# An antibody Fv against an AsnC family protein

The target is an AsnC family protein from Actinomycetes, possibly a single domain of it.

Target sequence: MVDTTTNDPNDPVGHLVALRAVAEARRDLDDREYFHVLQARALGVSWEGIASALGVSRQAVHRRFRRRIAGDALATS

The site combines a helical face with a stretch near the C-terminus. The binder is an antibody Fv, numbered sequentially along each chain.

Starting design: VH: QVQLQQPGTDLVKPGASVKLSCKASGYNFKYFGMHWVKQRPGQGLEWIGNIYPLFDNINQNEKFKNKATLTVDKSSSTAYMHLSSLTSEDSAVYYCAIGPLAPAYWGQGTTLTVSS VL: DIVMTQSQKFMSTSVGDRVSVTCKASQNVNKNVAWYQQKPGQSPKALIYSASNRYSGVPDRFTGSGSGTDFTLTISDVQSEDLTEYFCEQYYPSSSTFGGGTKLEIK

The two are predicted to dock like this:
């Protein structure tokens, strides 16, 4: 659960705490996205199918995941 | 390179519990399921279950649901299997194994002996 | 539960022969079958995934085939080191079962 609220909108520390929470949530979503991409590829789902599910082009999917996949010993390319 | 390190042997008494370990290296630990497999002497391979560290998601053979508990420690890249209420039927080699889906890389196995 | 049946527990063969080890699933498992080799005293070694794909470093003489319920591991030009035990495994969709194993012995 991500809490981005602040008790005092004029307190800059509260905004930094909220931004940290946003950054953590993005990292969690990135992890979940990559996990599902890895599982889908291992099951034979095409890059086009993955792109369609993510609502982006095949080009964008390939660009986003190419380096990560290449560096992971267990990943299916 | 992908490596799974398991202790070679463990000796325990009937009725006790044991926690077997599997230390992983050479891949990104949190994204792949760690499998556990039992092999009794002279017998075939029996899948116990797997655990995915990212979600702590466990898939388990029903036969082992009340026998084995699977956990991970992501900070040390180590998987654990806790076996409870040990009997002589639990004497076996226990493997951990990892892969994209099916086991591709196997540990050397821990030989567990349950003896009075 | 999906049962994987290797109907022949033992098979006799000779160096240089072609031998086929079979595995039958109790229901459709698509191509989610893997094959393993296990020598005495050693952990299993992965040979084939997705019914027909060899892992890196596995000799070309090992060929996997099949889909659905009937699967085959074929060893062409059998070598002396191949005279050991082979297991199939299904891993569909989130669980796994192994076949009972087939031991290749010298004729």
């Amino acid at each position: 659960m991500v809490d981005t609220t602040t008790n005092d909108p004029n307190d800059p520390v509260g905004h930094l705490v909220a931004l940290r929470a946003v950054a953590e949530a993005r990292r969690d979503l990135d992890d979940r996205e990559y996990f599902h991409v890895l599982q889908a590829r291992a099951l034979g789902v095409s890059w086009e199918g993955i792109a369609s599910a993510l609502g982006v082009s095949r080009q964008a999917v390939h660009r986003r995941f190419r380096r990560r996949i290449a560096g992971d010993a267990l990943a299916t390319s | 390179q992908v490596q799974l390190q398991q202790p070679g042997t463990d000796l325990v008494k009937p009725g006790a519990s044991v926690k077997l370990s599997c230390k992983a290296s050479g891949y990104n630990f949190k994204y792949f399921g760690m499998h556990w497999v039992k092999q009794r002497p002279g017998q075939g391979l029996e899948w116990i279950g797997n655990i995915y560290p990212l979600f702590d998601n466990i898939n388990q053979n029903e036969k082992f649901k009340n026998k084995a508990t699977l956990t991970v420690d992501k900070s040390s890249s180590t998987a654990y299997m806790h076996l409870s209420s040990l009997t002589s039927e639990d004497s076996a080699v226990y493997y951990c194994a990892i892969g994209p889906l099916a086991p591709a890389y196997w540990g050397q196995g821990t030989t567990l002996t349950v003896s009075s | 539960d999906i049962v994987m049946t290797q109907s022949q527990k033992f098979m006799s063969t000779s160096v240089g022969d072609r031998v086929s080890v079979t595995c039958k699933a109790s229901q459709n498992v698509n191509k989610n079958v893997a094959w393993y080799q296990q020598k005495p005293g050693q952990s299993p070694k992965a040979l084939i995934y997705s019914a027909s794909n060899r892992y890196s470093g596995v000799p070309d003489r090992f060929t996997g085939s099949g889909s659905g319920t009937d699967f085959t591991l074929t060893i062409s030009d059998v070598q002396s080191e191949d005279l050991t035990e082979y297991f199939c495994e299904q891993y569909y969709p989130s669980s796994s079962t192994f076949g009972g194993g087939t031991k290749l012995e010298i004729k």

All structures and binding effects here are model predictions, and experiments might show otherwise.

## The helical face around target Phe35

Step 1 puts glycine in place of heavy-chain Tyr27, which touches target Leu74, and glutamate in place of heavy-chain Leu54, which lies against target Asp31 and Phe35. The result is a large predicted loss. No reliable binding geometry emerges; losing a ring and bringing an acid near Asp31 may both contribute.

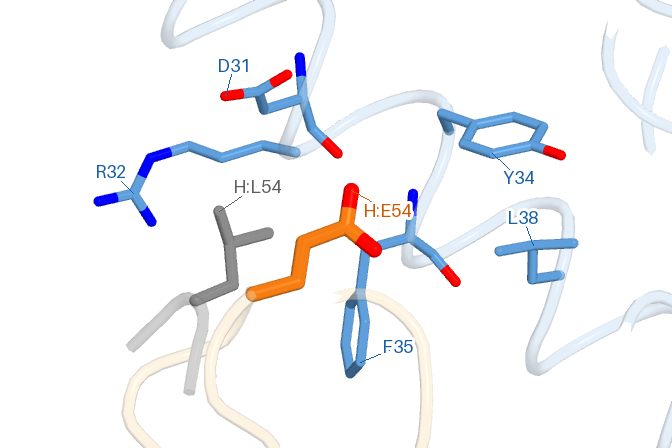
Heavy-chain glutamate 54 near target Asp31 and Phe35, overlaid on the earlier pose, with the old side chain gray, the new orange and the target blue. Only one of the repeated predictions is pictured each time, with dashes for its possible hydrogen bonds; the discussion ignores those that don't recur across predictions.

Step 2 has arginine in place of heavy-chain Tyr31, lysine in place of Leu54 and valine in place of Phe55. All three old residues touch target Phe35, and the tyrosine also hydrogen-bonds to target Asp31 and Arg68. Affinity is expected to fall sharply. The complex cannot be placed with confidence, perhaps because Phe35 loses so much hydrophobic cover.

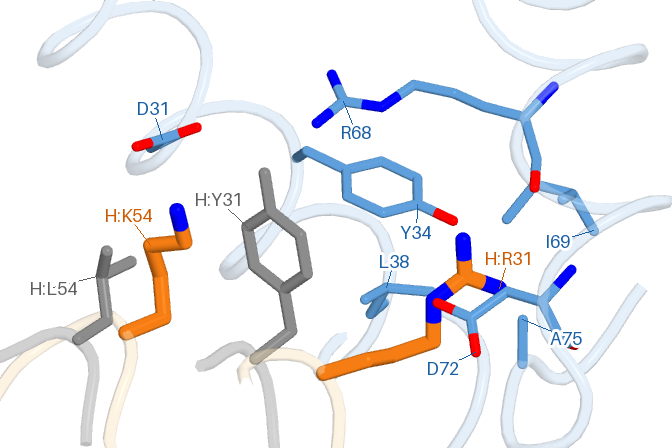
Heavy-chain arginine 31 and lysine 54, overlaid on the earlier pose, with target Asp31, Tyr34 and Arg68.

Step 3 brings phenylalanine in place of heavy-chain Tyr31, isoleucine in place of Pro100 and glutamate in place of Tyr105. Tyr31 makes the bonds just described, Pro100 skims target Gln39 and Ala42, and Tyr105 rests on target Leu74. This is a predicted gain, and all three mutations carry forward. Phe31 gives up the hydrogen bonds but stays against target Asp31, Tyr34 and Phe35, while Glu105 only grazes Leu74. Ile100 meets target Leu38, Gln39 and Ala42, with a backbone hydrogen bond to Gln39. That fuller fit may explain the gain, though it is not tested alone.

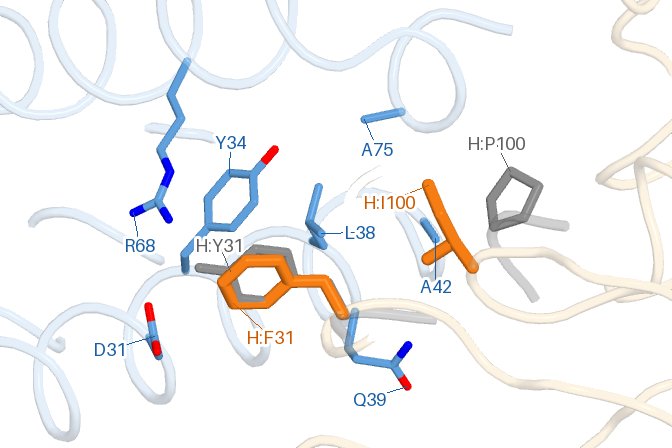
Heavy-chain phenylalanine 31 and isoleucine 100 with target Tyr34, Leu38, Gln39 and Ala42.

Step 4 tries serine in place of heavy-chain Asn28, which brushes target Asp72; arginine in place of Lys30, salt-bridged to target Asp31; and glycine in place of Leu54, now against target Asp31, Arg32 and Phe35. The variant is inferior by the score. Ser28 hydrogen-bonds to Asp72 and Arg30 keeps the bridge, but Gly54 makes no lasting contact, the likeliest cost.

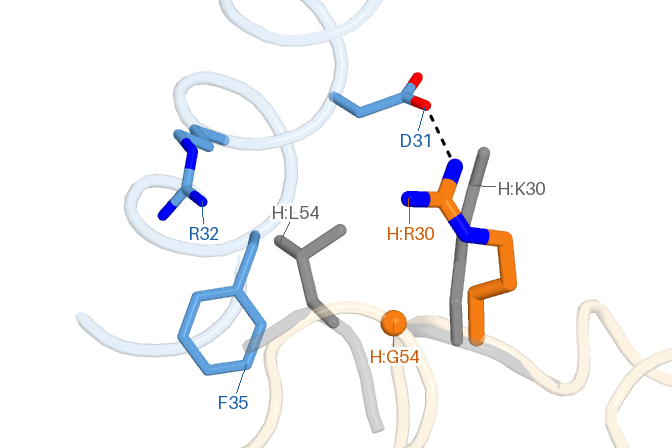
Heavy-chain glycine 54 and arginine 30 with target Asp31, Arg32 and Phe35.

Step 5 places tyrosine at heavy-chain Phe55, which touches target Arg32 and Phe35, and threonine at Ile98, which touches target Leu74. The pair is expected to enhance affinity and joins the best design so far. Thr98 still meets Leu74. Tyr55 keeps the ring contacts and adds a hydrogen bond to target His36, a plausible benefit of its hydroxyl.

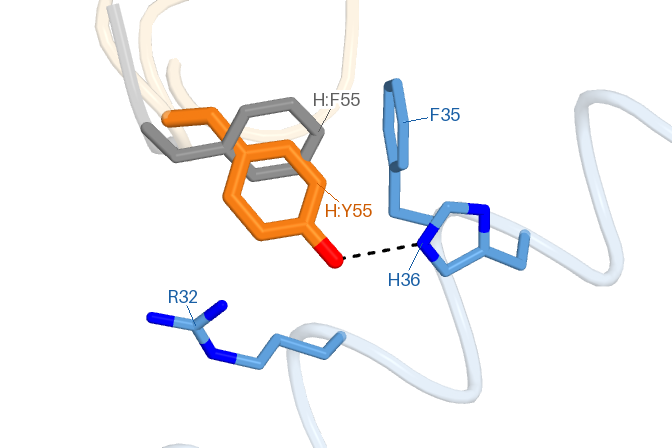
Heavy-chain tyrosine 55 with target Arg32, Phe35 and His36.

## Target Leu74 and the edges of the site

Step 6 has arginine in place of heavy-chain Tyr27 and glycine in place of Glu105; the former rests on target Leu74 and the latter grazes it. A predicted loss follows. Gly105 makes a backbone hydrogen bond with target Thr76, and heavy-chain Asn28 bonds to target Asp72. However, Arg27 makes no steady contact, and heavy-chain Val2, Phe32 and Thr98 all leave Leu74, suggesting that its hydrophobic pocket comes apart.

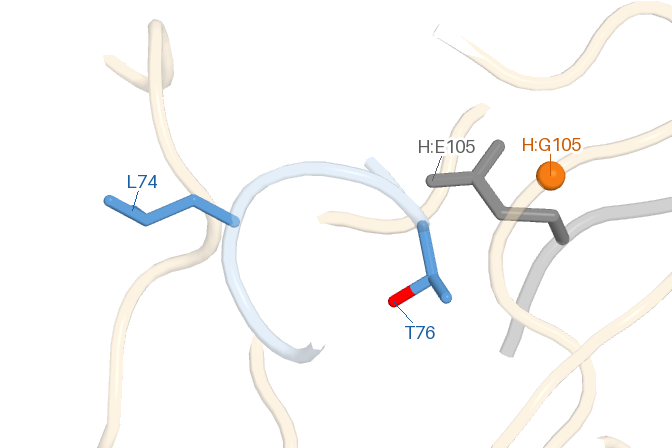
Heavy-chain glycine 105 with target Leu74 and Thr76.

Step 7 puts arginine in place of heavy-chain Leu54, beside target Asp31, Arg32 and Phe35, and glutamine in place of light-chain Tyr49, which skims target Ser77. The variant is far inferior by the score. Gln49 still skims Ser77, and Arg54 forms salt bridges with target Asp28 and Asp31. These apparently cannot repay the leucine's lost packing and the separation of heavy-chain Tyr55 from target His36.

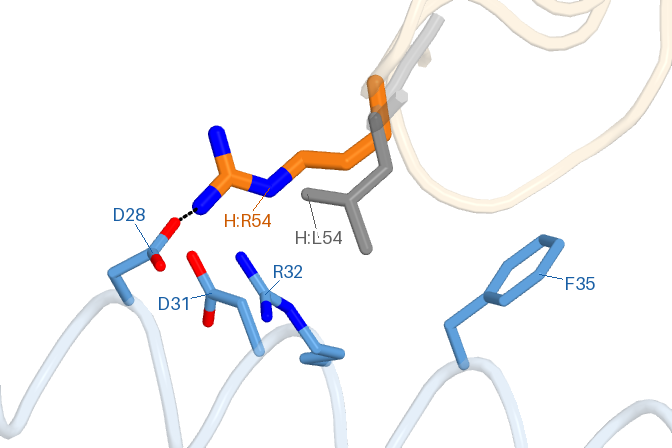
Heavy-chain arginine 54 with target Asp28, Asp31, Arg32 and Phe35.

Step 8 introduces tyrosine in place of heavy-chain Asn28, at the fringe of target Asp72, and phenylalanine in place of Thr98, against target Leu74. Together they are expected to reduce affinity greatly. Tyr28 bonds to Asp72 and touches target Ala75, but Phe98, along with heavy-chain Val2 and Tyr27, loses Leu74. A ring at 98 may be too bulky for this pocket.

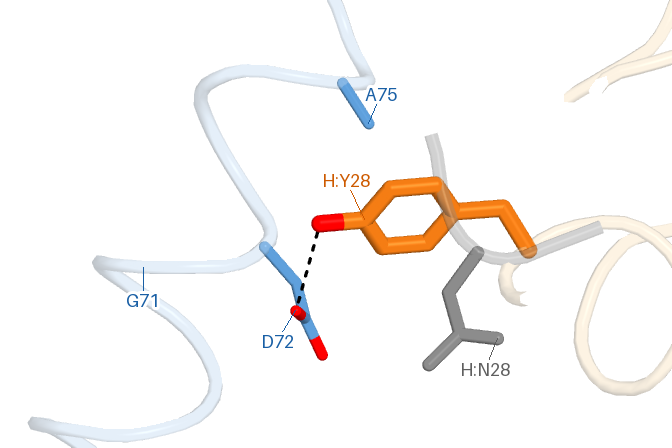
Heavy-chain tyrosine 28 with target Gly71, Asp72 and Ala75.

## The aromatic contacts across the site

Step 9 has valine in place of heavy-chain Phe32, which spans target Leu38, Asp72, Leu74 and Ala75; asparagine in place of heavy-chain Tyr55, the partner of target His36; and phenylalanine in place of light-chain Tyr92, which touches target Leu43. The predicted loss is large. Val32 retains only Leu74, and the other new residues hold no steady contact, so the shrunken interface is probably responsible.

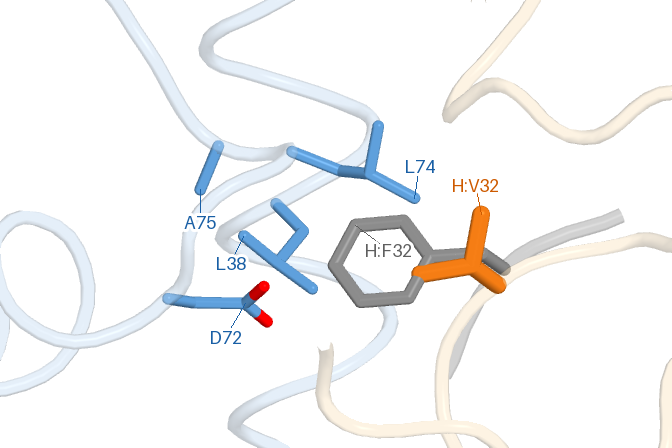
Heavy-chain valine 32 with target Leu38, Asp72, Leu74 and Ala75.

Step 10 puts phenylalanine in place of heavy-chain Tyr27, asparagine in place of Phe31 and proline in place of Ile100. The old residues cover target Leu74, the Tyr34 and Phe35 rings, and Leu38 and Ala42, respectively. By the score, this is far inferior. No dependable pose is found, so the cause is uncertain, but small, polar asparagine seems a poor partner for aromatic rings.

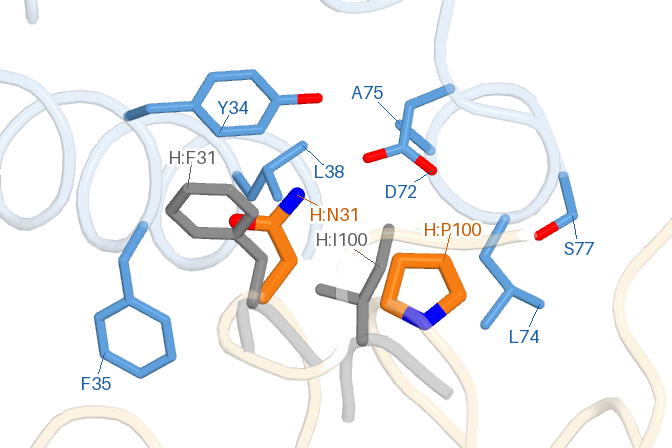
Heavy-chain proline 100 and asparagine 31, overlaid on the earlier pose, with target Tyr34, Phe35 and Leu38.

Step 11 tries isoleucine in place of heavy-chain Leu54, against target Asp31, Arg32 and Phe35, and phenylalanine in place of light-chain Tyr55, against target Ser77. Predicted affinity is essentially unchanged, and neither is adopted. Both new residues keep the old contacts, as one might expect from similar size and character.

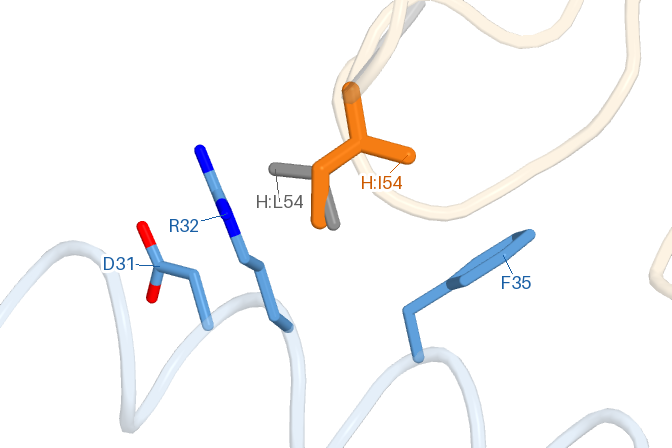
Heavy-chain isoleucine 54 with target Asp31, Arg32 and Phe35.

Step 12 has histidine in place of heavy-chain Phe32, phenylalanine in place of Tyr55 and proline in place of Ile100. Phe32 and Ile100 share target Leu38, while Tyr55 bonds to target His36. The combination is expected to reduce affinity. His32 gains a hydrogen bond to target Asp72 but leaves Leu38 and Ala75, Phe55 loses His36, and Pro100 only brushes the target. The new bond seems insufficient compensation.

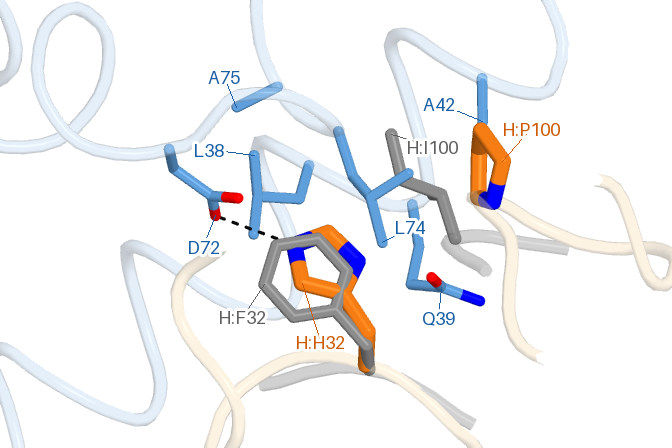
Heavy-chain histidine 32 and proline 100 with target Leu38, Ala42, Asp72 and Leu74.

## Target Asp72 and the helix beside it

Step 13 uses serine in place of heavy-chain Asn28, which grazes target Asp72; alanine in place of heavy-chain Gly33, which has no steady target contact; and valine in place of light-chain Tyr49, which skims target Ser77. The variant is superior by the score and becomes the best design so far. Ser28 hydrogen-bonds to Asp72, as in step 4, but now with heavy-chain Leu54 intact. That bond may help, though Ala33 and Val49, neither holding a target contact, could act indirectly.

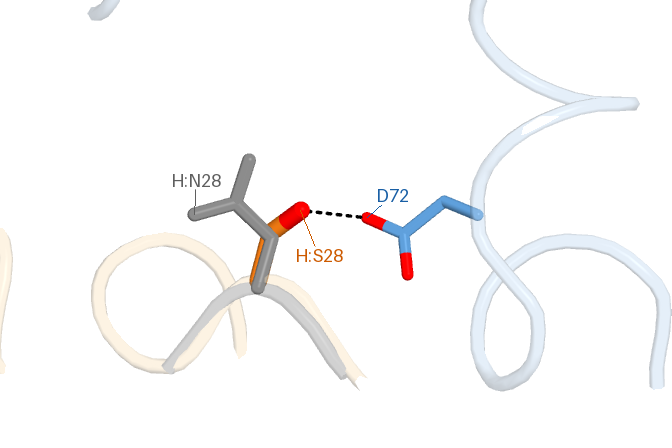
Heavy-chain serine 28 with target Asp72.

Step 14 puts leucine in place of heavy-chain Phe31, against target Asp31, Tyr34 and Phe35; threonine in place of heavy-chain Gly99, just reaching target Leu74; and histidine in place of light-chain Tyr92, against target Leu43. A large predicted loss results. Leu31 misses Phe35, and Thr99 and His92 make no lasting contact. Heavy-chain Ser28, Phe32 and Ile100 also lose contacts, hinting that the loops shift.

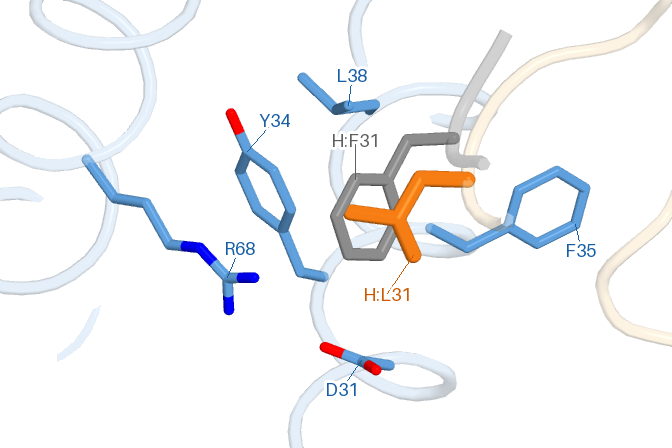
Heavy-chain leucine 31 with target Asp31, Tyr34 and Phe35.

Step 15 has phenylalanine in place of heavy-chain Tyr55, bonded to target His36, and proline in place of Ile100, against target Leu38 and Ala42. These reversions give a predicted loss. Pro100 keeps the backbone bond to target Gln39 and touches Leu74, but leaves Leu38 and Ala42. Phe55 loses His36, and light-chain Tyr92 leaves target Leu43. This supports the tyrosine and isoleucine as a pair without separating their contributions.

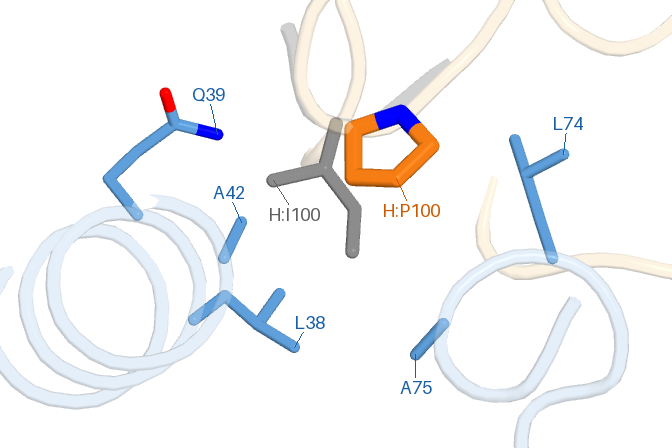
Heavy-chain proline 100 with target Leu38, Gln39, Ala42 and Leu74.

## The interface as a whole

The best design overall comes from step 13. It carries heavy-chain Ser28, Phe31, Ala33, Tyr55, Thr98, Ile100 and Glu105, plus light-chain Val49. It is far superior to the start by the score, with a confidently predicted interface.

Final design: VH: QVQLQQPGTDLVKPGASVKLSCKASGYSFKFFAMHWVKQRPGQGLEWIGNIYPLYDNINQNEKFKNKATLTVDKSSSTAYMHLSSLTSEDSAVYYCATGILAPAEWGQGTTLTVSS VL: DIVMTQSQKFMSTSVGDRVSVTCKASQNVNKNVAWYQQKPGQSPKALIVSASNRYSGVPDRFTGSGSGTDFTLTISDVQSEDLTEYFCEQYYPSSSTFGGGTKLEIK

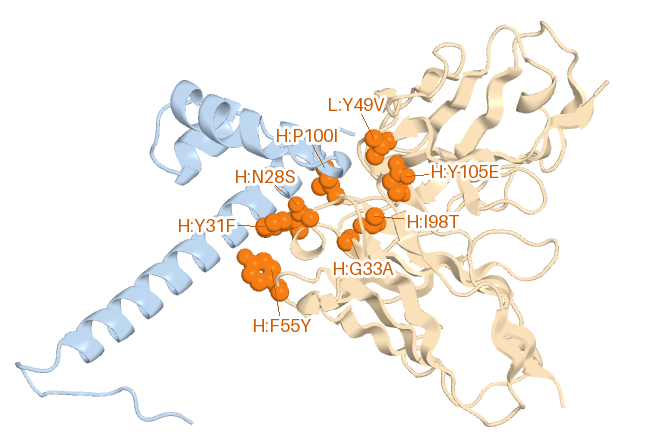
The final complex, with the target pale blue, the binder pale orange and side chains that differ from the start as orange spheres.

The predictions favor hydrophobic cover around target Phe35: an aromatic ring at heavy-chain 31, leucine or isoleucine at 54, and tyrosine at 55, which also reaches target His36. Further along the helix, they favor heavy-chain Ile100 against target Leu38 and Ala42, with heavy-chain Leu101 and light-chain Tyr92 against target Leu43. Target Leu74 appears best enclosed by heavy-chain Tyr27, Phe32 and a modest side chain at 98. Heavy-chain Ser28 and Lys30 supply polar partners for target Asp72 and Asp31.

Although mutations always come in groups, the predictions argue against charge or glycine at heavy-chain 54, bulk at 98, and removing the rings at 27, 31, 32 or 55. On this target, a new hydrogen bond or salt bridge is not expected to make up for lost hydrophobic packing.